Biochemist: The target is a thioredoxin family protein from Gemmatimonadota: MKPCRSARTSPSSPSAAWRSGSCSARNPGGPCVGYVTTMGDLDFRALWDRALTYEEFVKQSREHCSLWTGVYRLARIPPWALEQACEQGRTFRLLVLAEDWCGDASNTIPYVAKLGAQGHCLEMRVLRRDENPEVMDRYVSGSARAIPIVILLDDAWREVGHWGSRPAELQAWVLEARKTTPKEELYPQIRRWYAKDKGESTLREILALLPRETSTVAATTDDSQ

The starting design is a 91-residue minibinder: MTLDELEQIMLDELMEQFKEFFYERIEGEPDSEKVANAFMDEAEKAIRYMQSETGSDEIKDMLESLLFELNMEVWAFVFKYKKKMRELENQ

Predicted starting complex, target first:
């Protein structure tokens, strides 16, 4: 991956405040044009065709490119994850909804991208949440528009499963801790959790979305009767 | 002392070293990301060297966590610095 371009002047960016561990942007709850035009079946093939590669997504980030590049470079992919991703002998597509300013995204998505780069059994592309409200509307978690969301697509361009926005263990901890602790005090603890987890929970949970053996296994089973 | 306590002490020391390095260089190199990347390159080399010198898997694992945390903390500092500098320019 090429290094980020060093820039003395950043364009004014709406993401002036970086926060790890929280990726829900608070928006006024005004219903908008997106609901009228985007509720219904998503065209995942069209979404995929216009989505960014991981490298394109990171390179376009003028404020966060170095952070994402650092996480990717530091990420180590355990052999079990590579074996599990490639177990079926075919390539799977992951469509990711993310933003570069999102701490949960920057702590998780680089691991998935690096797994795909090493094994070539996963192909990943990224859509920005703020440019794709129709996709985000399908994946609201509770009342939150939380990212990242990882969508597994089959060969017919249908969703098989999805994951997000955090590993289940971390999310359970955050929900409990928020009852008694201000959000600002949780961010360092969330970063420590990701650092100790080293992407293991992220990879395990996303790889659990992959389908098991298909009709070939069923045909073999019938023959044994 | 636990490994978690050691990790925190080392992180605090590395961030103190980073801030000294940063402010020493920023007037001569006002690209704050370039300054931070230079520090991270050297810190990673030092941490990887320490990993190569220990026989303890627990210490290697702690040093790996430390490097990841340092990356996140350094960039948190840089983003706050850039925000503050933009605010001063707008006054």
């Amino acid at each position: 991956m090429k290094p980020c371009r060093s820039a003395r002047t950043s364009p004014s960016s709406p993401s002036a405040a970086w926060r790890s561990g929280s990726c829900s942007a608070r928006n006024p709850g005004g219903p908008c044009v997106g609901y009228v035009t985007t509720m219904g079946d998503l065209d995942f093939r069209a979404l995929w065709d216009r989505a960014l590669t991981y490298e394109e997504f990171v390179k376009q980030s003028r404020e966060h490119c170095s952070l994402w590049t650092g996480v990717y470079r530091l990420a180590r992919i355990p052999p079990w994850a590579l074996e599990q991703a490639c177990e079926q002998g075919r390539t799977f597509r992951l469509l990711v909804l993310a933003e570069d300013w999102c701490g949960d995204a920057s702590n998780t998505i680089p691991y998935v991208a690096k797994l795909g780069a090493q094994g070539h059994c996963l192909e990943m592309r990224v859509l920005r949440r703020d440019e794709n409200p129709e996709v985000m509307d399908r994946y609201v978690s509770g009342s939150a528009r939380a990212i990242p969301i990882v969508i597994l697509l089959d060969d017919a361009w249908r969703e098989v499963g999805h994951w997000g926005s955090r590993p289940a263990e971390l999310q359970a901890w955050v929900l409990e801790a928020r009852k008694t602790t201000p959000k600002e005090e949780l961010y360092p603890q969330i970063r420590r959790w990701y650092a100790k987890d080293k992407g293991e929970s992220t990879l395990r949970e996303i790889l659990a979305l992959l389908p098991r053996e298909t009709s070939t296994v069923a045909a073999t089973t019938d023959d044994s009767q | 002392m636990t490994l978690d306590e050691l990790e925190q002490i080392m992180l605090d020391e590395l961030m103190e070293q980073f801030k000294e390095f940063f402010y020493e260089r920023i007037e001569g190199e006002p690209d704050s990301e370039k300054v931070a990347n230079a520090f991270m390159d050297e810190a990673e080399k030092a941490i990887r060297y320490m990993q190569s010198e220990t026989g303890s898997d627990e210490i290697k694992d702690m040093l790996e966590s430390l490097l990841f945390e340092l990356n996140m903390e350094v960039w948190a500092f840089v983003f706050k610095y850039k925000k503050k500098m933009r605010e001063l320019e707008n006054q």

Where do they meet?

Structural biologist: The binder's helix 3, helped by helices 1 and 2, lies against a largely helical site. There the target mixes nonpolar Leu67, Leu74 and Ala195 with positive Arg73, Arg76, Arg191, Arg192, Lys196 and Lys198. Every structure and outcome here is computed, and none is measured.

Biochemist: Call the best design so far the parent. How would binding shift with aspartate in place of Glu33 and arginine in place of Trp75?

Structural biologist: Glu33, on helix 2, hydrogen-bonds to target Ser66; Trp75, on helix 3, covers target Ser66 and Leu67. Binding would likely weaken sharply. Aspartate loses the hydrogen bond, and arginine, though touching both partners, may replace a broad aromatic surface poorly.

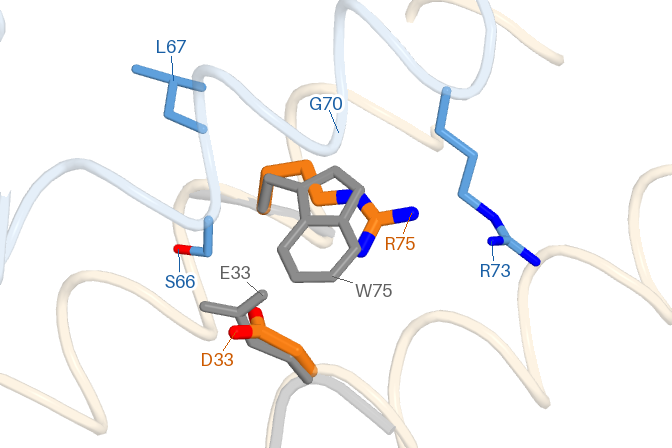
Arginine in place of Trp75 and aspartate in place of Glu33 near target Ser66 and Leu67, with old side chains gray (overlaid on the new pose), new ones orange and target residues blue. Here and below, any dashes link polar atoms that lie close in one sampled model; the text goes by what most predictions agree on, which may be fewer bonds.

Biochemist: Claim: glutamate in place of Asn71 and alanine in place of Phe79 improve binding. Agree?

Structural biologist: On helix 3, Asn71 meets target Gly70 and Leu74, and Phe79 meets target Trp18, Glu63, His64 and Leu67. Disagree; predicted binding is worse. Glutamate keeps only Gly70 and alanine only Trp18, so lost packing is a plausible cause.

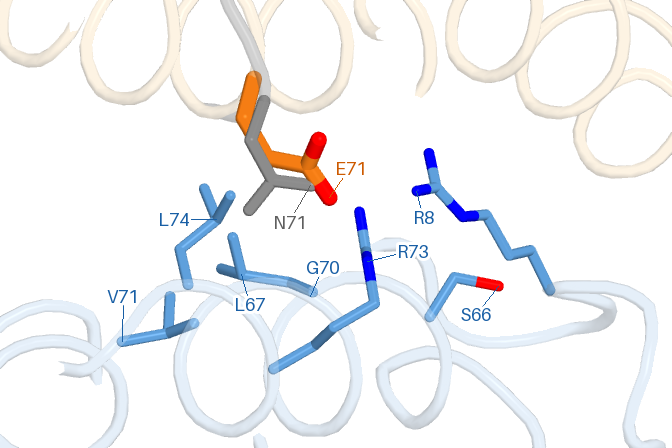
Glutamate in place of Asn71, near target Gly70 and Leu74.

Biochemist: Suppose the binder gets glutamate in place of Arg48 and lysine in place of Glu64. What happens?

Structural biologist: Helix 2's Arg48 sits near the like-charged target Arg76; helix 3's Glu64 salt-bridges that arginine and touches target Lys198. Predicted binding stays put. Glu48 finds no lasting partner, while Lys64 keeps Lys198 and hydrogen-bonds to target Leu74's backbone. Relieved repulsion may offset lost salt bridges.

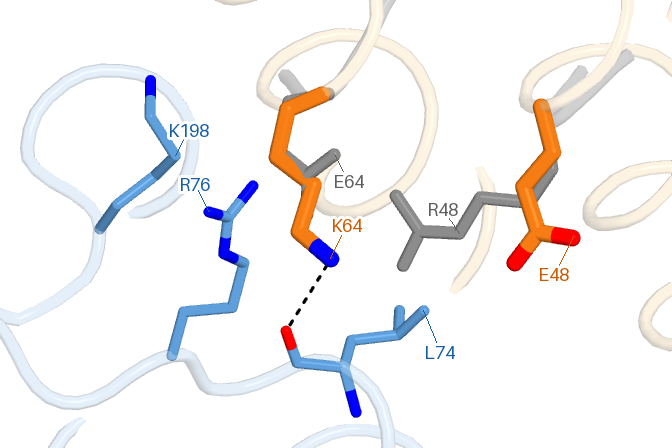
Lysine in place of Glu64 and glutamate in place of Arg48, near target Leu74, Arg76 and Lys198.

Biochemist: True or false: aspartate in place of Glu64 and methionine in place of Trp75 change little.

Structural biologist: The originals contact target Arg76 and Lys198, and Ser66 and Leu67, respectively. False; modelled binding deteriorates greatly. Aspartate loses Arg76, and helix 1 loses polar contacts. Methionine keeps both partners, but perhaps the ring matters.

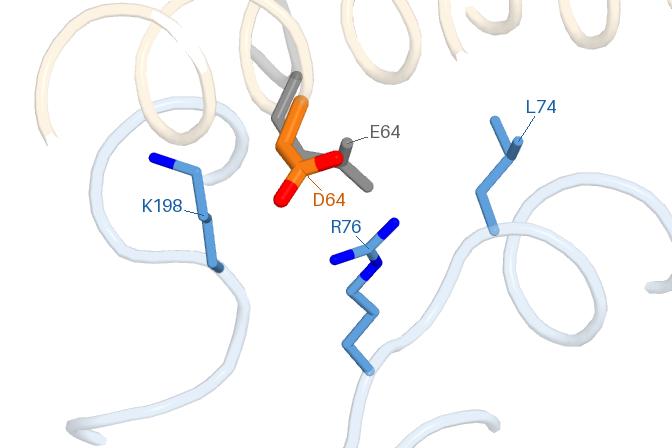
Aspartate in place of Glu64, near target Arg76 and Lys198.

Biochemist: How would binding respond to alanine in place of Arg48 and valine in place of Glu69?

Structural biologist: Arg48 neighbours target Arg76; Glu69, on helix 3, salt-bridges target Arg192 and touches Ala195. It would likely weaken. Alanine makes no stable contact, and valine only grazes Arg192 and Ala195, apparently too short to replace the bridge with packing.

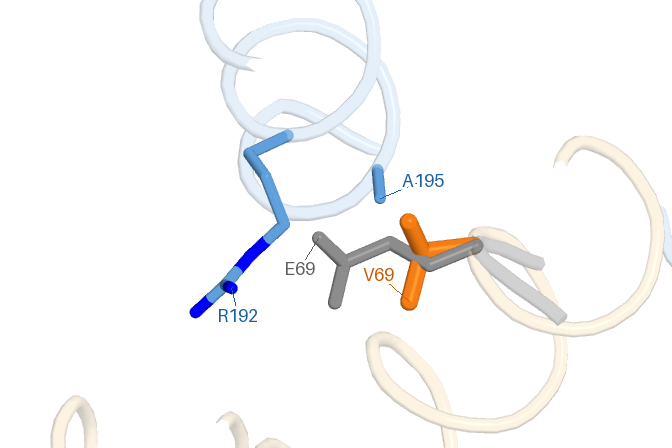
Valine in place of Glu69, near target Arg192 and Ala195.

Biochemist: Claim: phenylalanine in place of Ser65 and isoleucine in place of the binder's Leu67 beat the parent.

Structural biologist: On helix 3, Ser65 hydrogen-bonds to target Lys198 and Ala195's backbone, while the leucine rests against target Leu74. Disagree; predicted binding is far worse. The binder sits differently, with phenylalanine against target Arg192 and Ala195 and isoleucine scarcely reaching Leu74. The ring may be too bulky here.

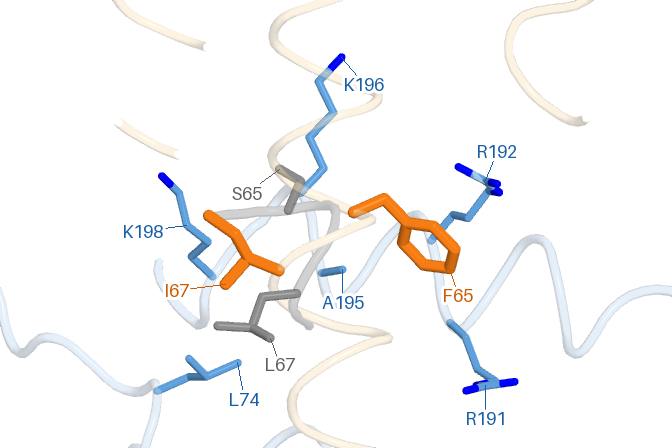
Phenylalanine in place of Ser65 and isoleucine in place of binder Leu67, near target Leu74, Arg192 and Ala195.

Biochemist: What happens with tryptophan in place of Phe68 and leucine in place of Lys83?

Structural biologist: Both are on helix 3: Phe68 lies against target Tyr111 and Ala195, and Lys83 brushes target Ala16 and Ala17. Computed binding drops steeply. Yet tryptophan adds target Val71, Asn107 and Tyr194 and hydrogen-bonds to Tyr111, while leucine meets target Pro14. The contacts don't explain the loss.

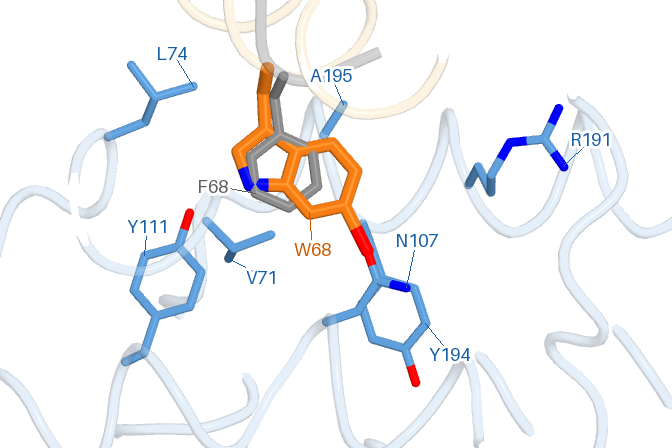
Tryptophan in place of Phe68, near target Val71, Asn107, Tyr111 and Tyr194.

Biochemist: True or false: asparagine in place of Asp31 and leucine in place of Glu69 make little difference.

Structural biologist: Asp31, in a loop, has no regular partner; Glu69 contacts target Arg192 and Ala195. False; predicted binding improves, making this the parent. Asn31 stays unengaged, while leucine nestles against target Arg191, Arg192 and Ala195. Longer than valine, it probably reaches the arginines' hydrocarbon stems better.

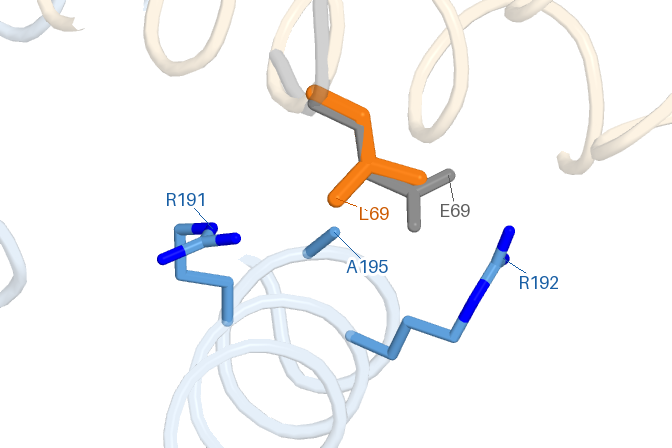
Leucine in place of Glu69, near target Arg191, Arg192 and Ala195.

Biochemist: How would binding shift with glutamate in place of Asp4 and methionine in place of Glu33?

Structural biologist: Asp4, on helix 1, salt-bridges target Lys196, and Glu33 hydrogen-bonds to target Ser66. It would likely weaken. Both links disappear, suggesting that they depend on side-chain length as well as polarity.

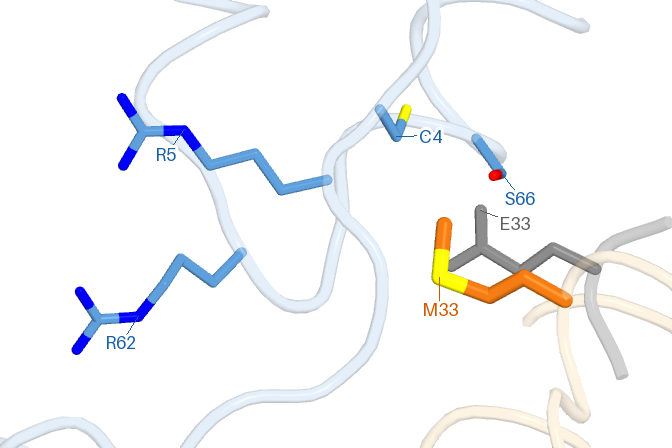
Methionine in place of Glu33, near target Cys4 and Ser66.

Biochemist: Claim: leucine in place of Asp61 and asparagine in place of the binder's Leu67 make a better design.

Structural biologist: Helix 3's Asp61 has a backbone hydrogen bond to target Lys198, and Leu67 touches target Leu74. Disagree; modelled binding is much worse. Both contacts persist, but leucine cannot complement the lysine's charge, and polar asparagine probably suits Leu74 poorly.

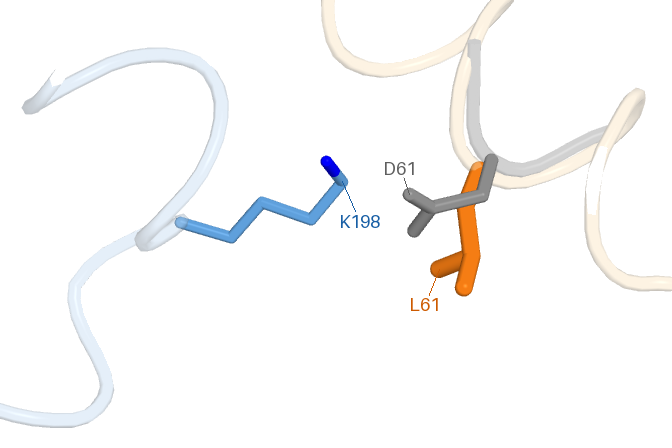
Leucine in place of Asp61, near target Lys198.

Biochemist: Suppose we have isoleucine in place of Glu7 and aspartate in place of Glu64.

Structural biologist: Glu7, on helix 1, salt-bridges target Arg192; Glu64 bridges target Arg76 and touches Lys198. Expected binding holds steady. Aspartate keeps both contacts this time. Isoleucine only skims Arg192, but binder Asp4 gains a backbone hydrogen bond there, perhaps compensating.

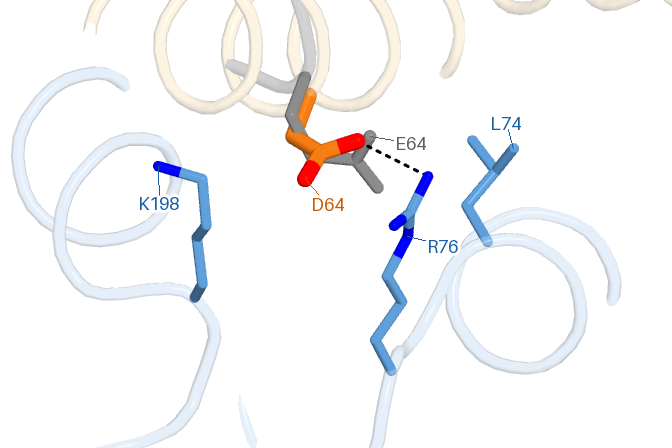
Aspartate in place of Glu64, near target Leu74, Arg76 and Lys198.

Biochemist: True or false: arginine in place of Phe68 and tyrosine in place of Phe79 hardly matter.

Structural biologist: Here Phe68 contacts target Asn107, Tyr111, Tyr194 and Ala195, and Phe79 contacts target Glu63 and His64. False; predicted binding improves, and both swaps carry forward. Tyrosine keeps the same partners. Arginine lies along target Leu74, Ala195 and Lys198, hydrogen-bonding to Tyr111 and Leu74's backbone. Its long stem and polar tip may suit this mixed surface, though neither swap is isolated.

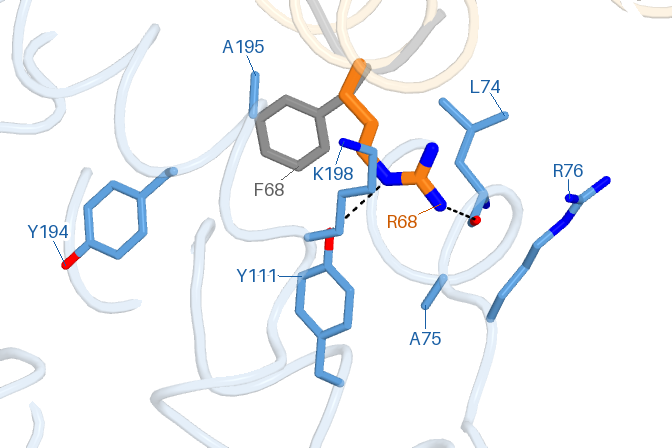
Arginine in place of Phe68, near target Leu74, Tyr111, Ala195 and Lys198.

Biochemist: How would binding move with glutamate in place of Gln8 and tyrosine in place of the binder's Leu67?

Structural biologist: Gln8, on helix 1, hydrogen-bonds to target Arg192, and the leucine meets target Leu74. It would likely weaken greatly. Glutamate loses that bond. Tyrosine keeps Leu74 and hydrogen-bonds to target Arg73, but may fit less snugly than leucine.

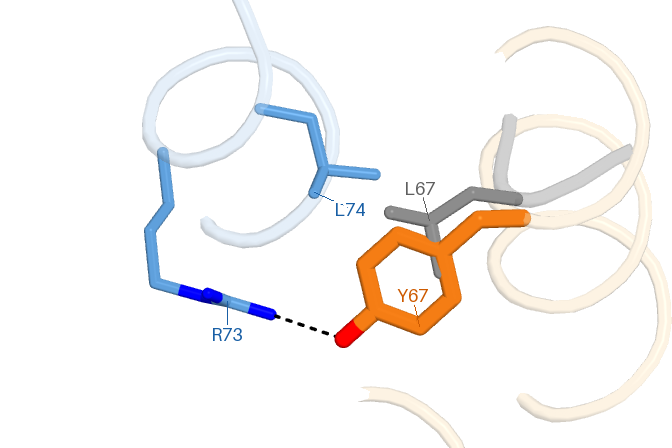
Tyrosine in place of binder Leu67, near target Arg73 and Leu74.

Biochemist: Claim: aspartate in place of Glu64 and glutamine in place of Tyr79 improve on the parent.

Structural biologist: Glu64 contacts target Arg76 and Lys198; Tyr79 touches target Glu63 and His64. Disagree; computed binding is worse. Aspartate loses the Arg76 bridge, while glutamine keeps its neighbours but lacks a ring. Either could be responsible.

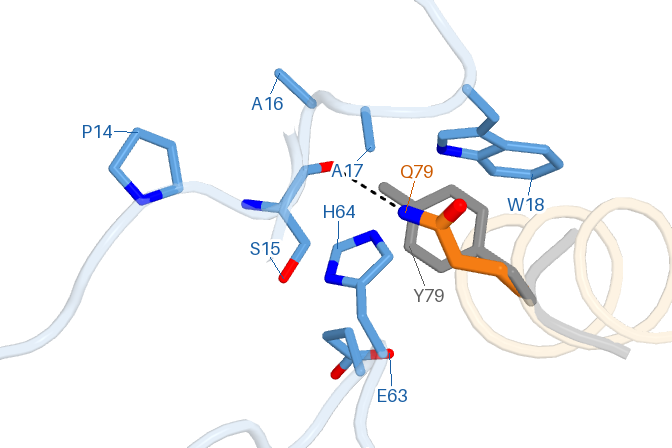
Glutamine in place of Tyr79, near target Glu63 and His64.

Biochemist: What happens given lysine in place of Glu7 and histidine in place of Arg68?

Structural biologist: Glu7 bridges target Arg192, and Arg68 hydrogen-bonds to target Tyr111 and Leu74's backbone. Predicted binding decreases. Lysine disengages, possibly repelled by the positive site. Histidine retains the packing and the Tyr111 bond but seems too short for the backbone bond.

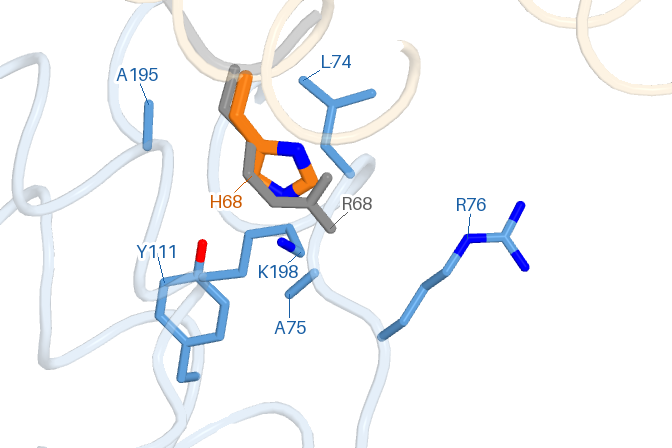
Histidine in place of Arg68, near target Leu74 and Tyr111.

Biochemist: True or false: methionine in place of Glu7 and leucine in place of Met72 change little.

Structural biologist: Glu7 pairs with target Arg192, and Met72, on helix 3, leans on target Arg191. False; predicted binding improves, and both swaps stay. Met7 lies against target Arg192 and Lys196, and Leu72 against target Asn107 and Arg191. Broader packing plausibly outweighs losing the salt bridge and binder Arg68's bond to target Tyr111.

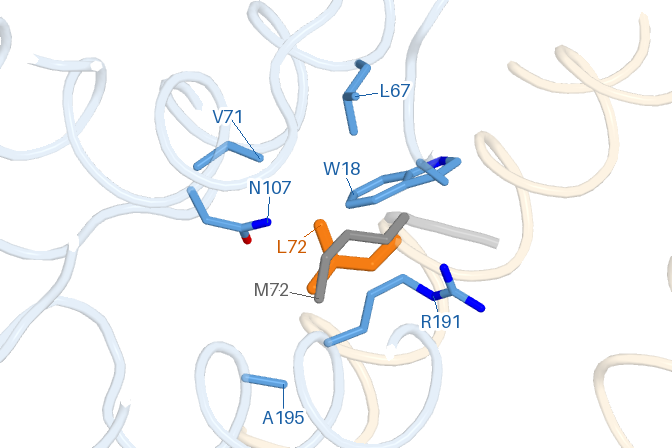
Leucine in place of Met72, near target Asn107 and Arg191.

Biochemist: Which design is best overall?

Structural biologist: That one, carrying Met7, Asn31, Arg68, Leu69, Leu72 and Tyr79. It has a confidently modelled interface and is predicted to bind far better than the start: MTLDELMQIMLDELMEQFKEFFYERIEGEPNSEKVANAFMDEAEKAIRYMQSETGSDEIKDMLESLLRLLNLEVWAFVYKYKKKMRELENQ

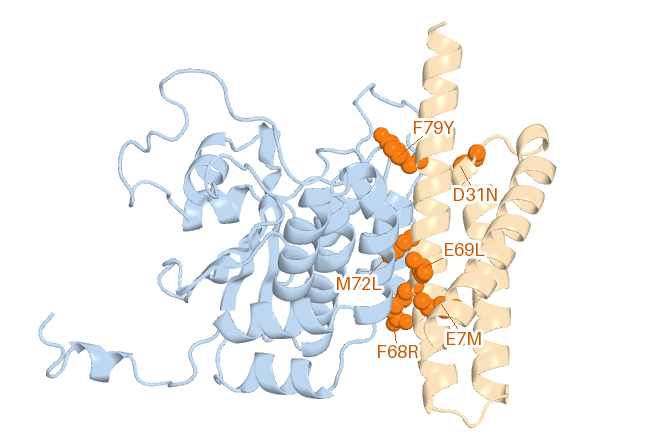
The final complex, with the target pale blue, the binder pale orange and side chains that differ from the start as orange spheres.

Biochemist: So what does this target want?

Structural biologist: The swaps come in pairs, so individual preferences are inferences. The predictions favor an interface carried by the binder's helix 3: leucines at 67, 69 and 72 against target Leu74 and the arginine stems, tryptophan at 75, a small serine at 65, and arginine at 68 reaching the target's backbone. They lean toward an aromatic at 79, although it is not among the final contacts.

Around that core, they favor keeping binder Asp4, Asp61 and Glu64 opposite positive charges, and Gln8 and Glu33 for hydrogen bonds. A salt bridge can give way to a nonpolar side chain long enough to pack, as at 7 and 69. Designs fare worse with valine at 69, lysine at 7, bulk at 65, tryptophan or histidine at 68, or any replacement tried for the binder's Leu67 or Trp75.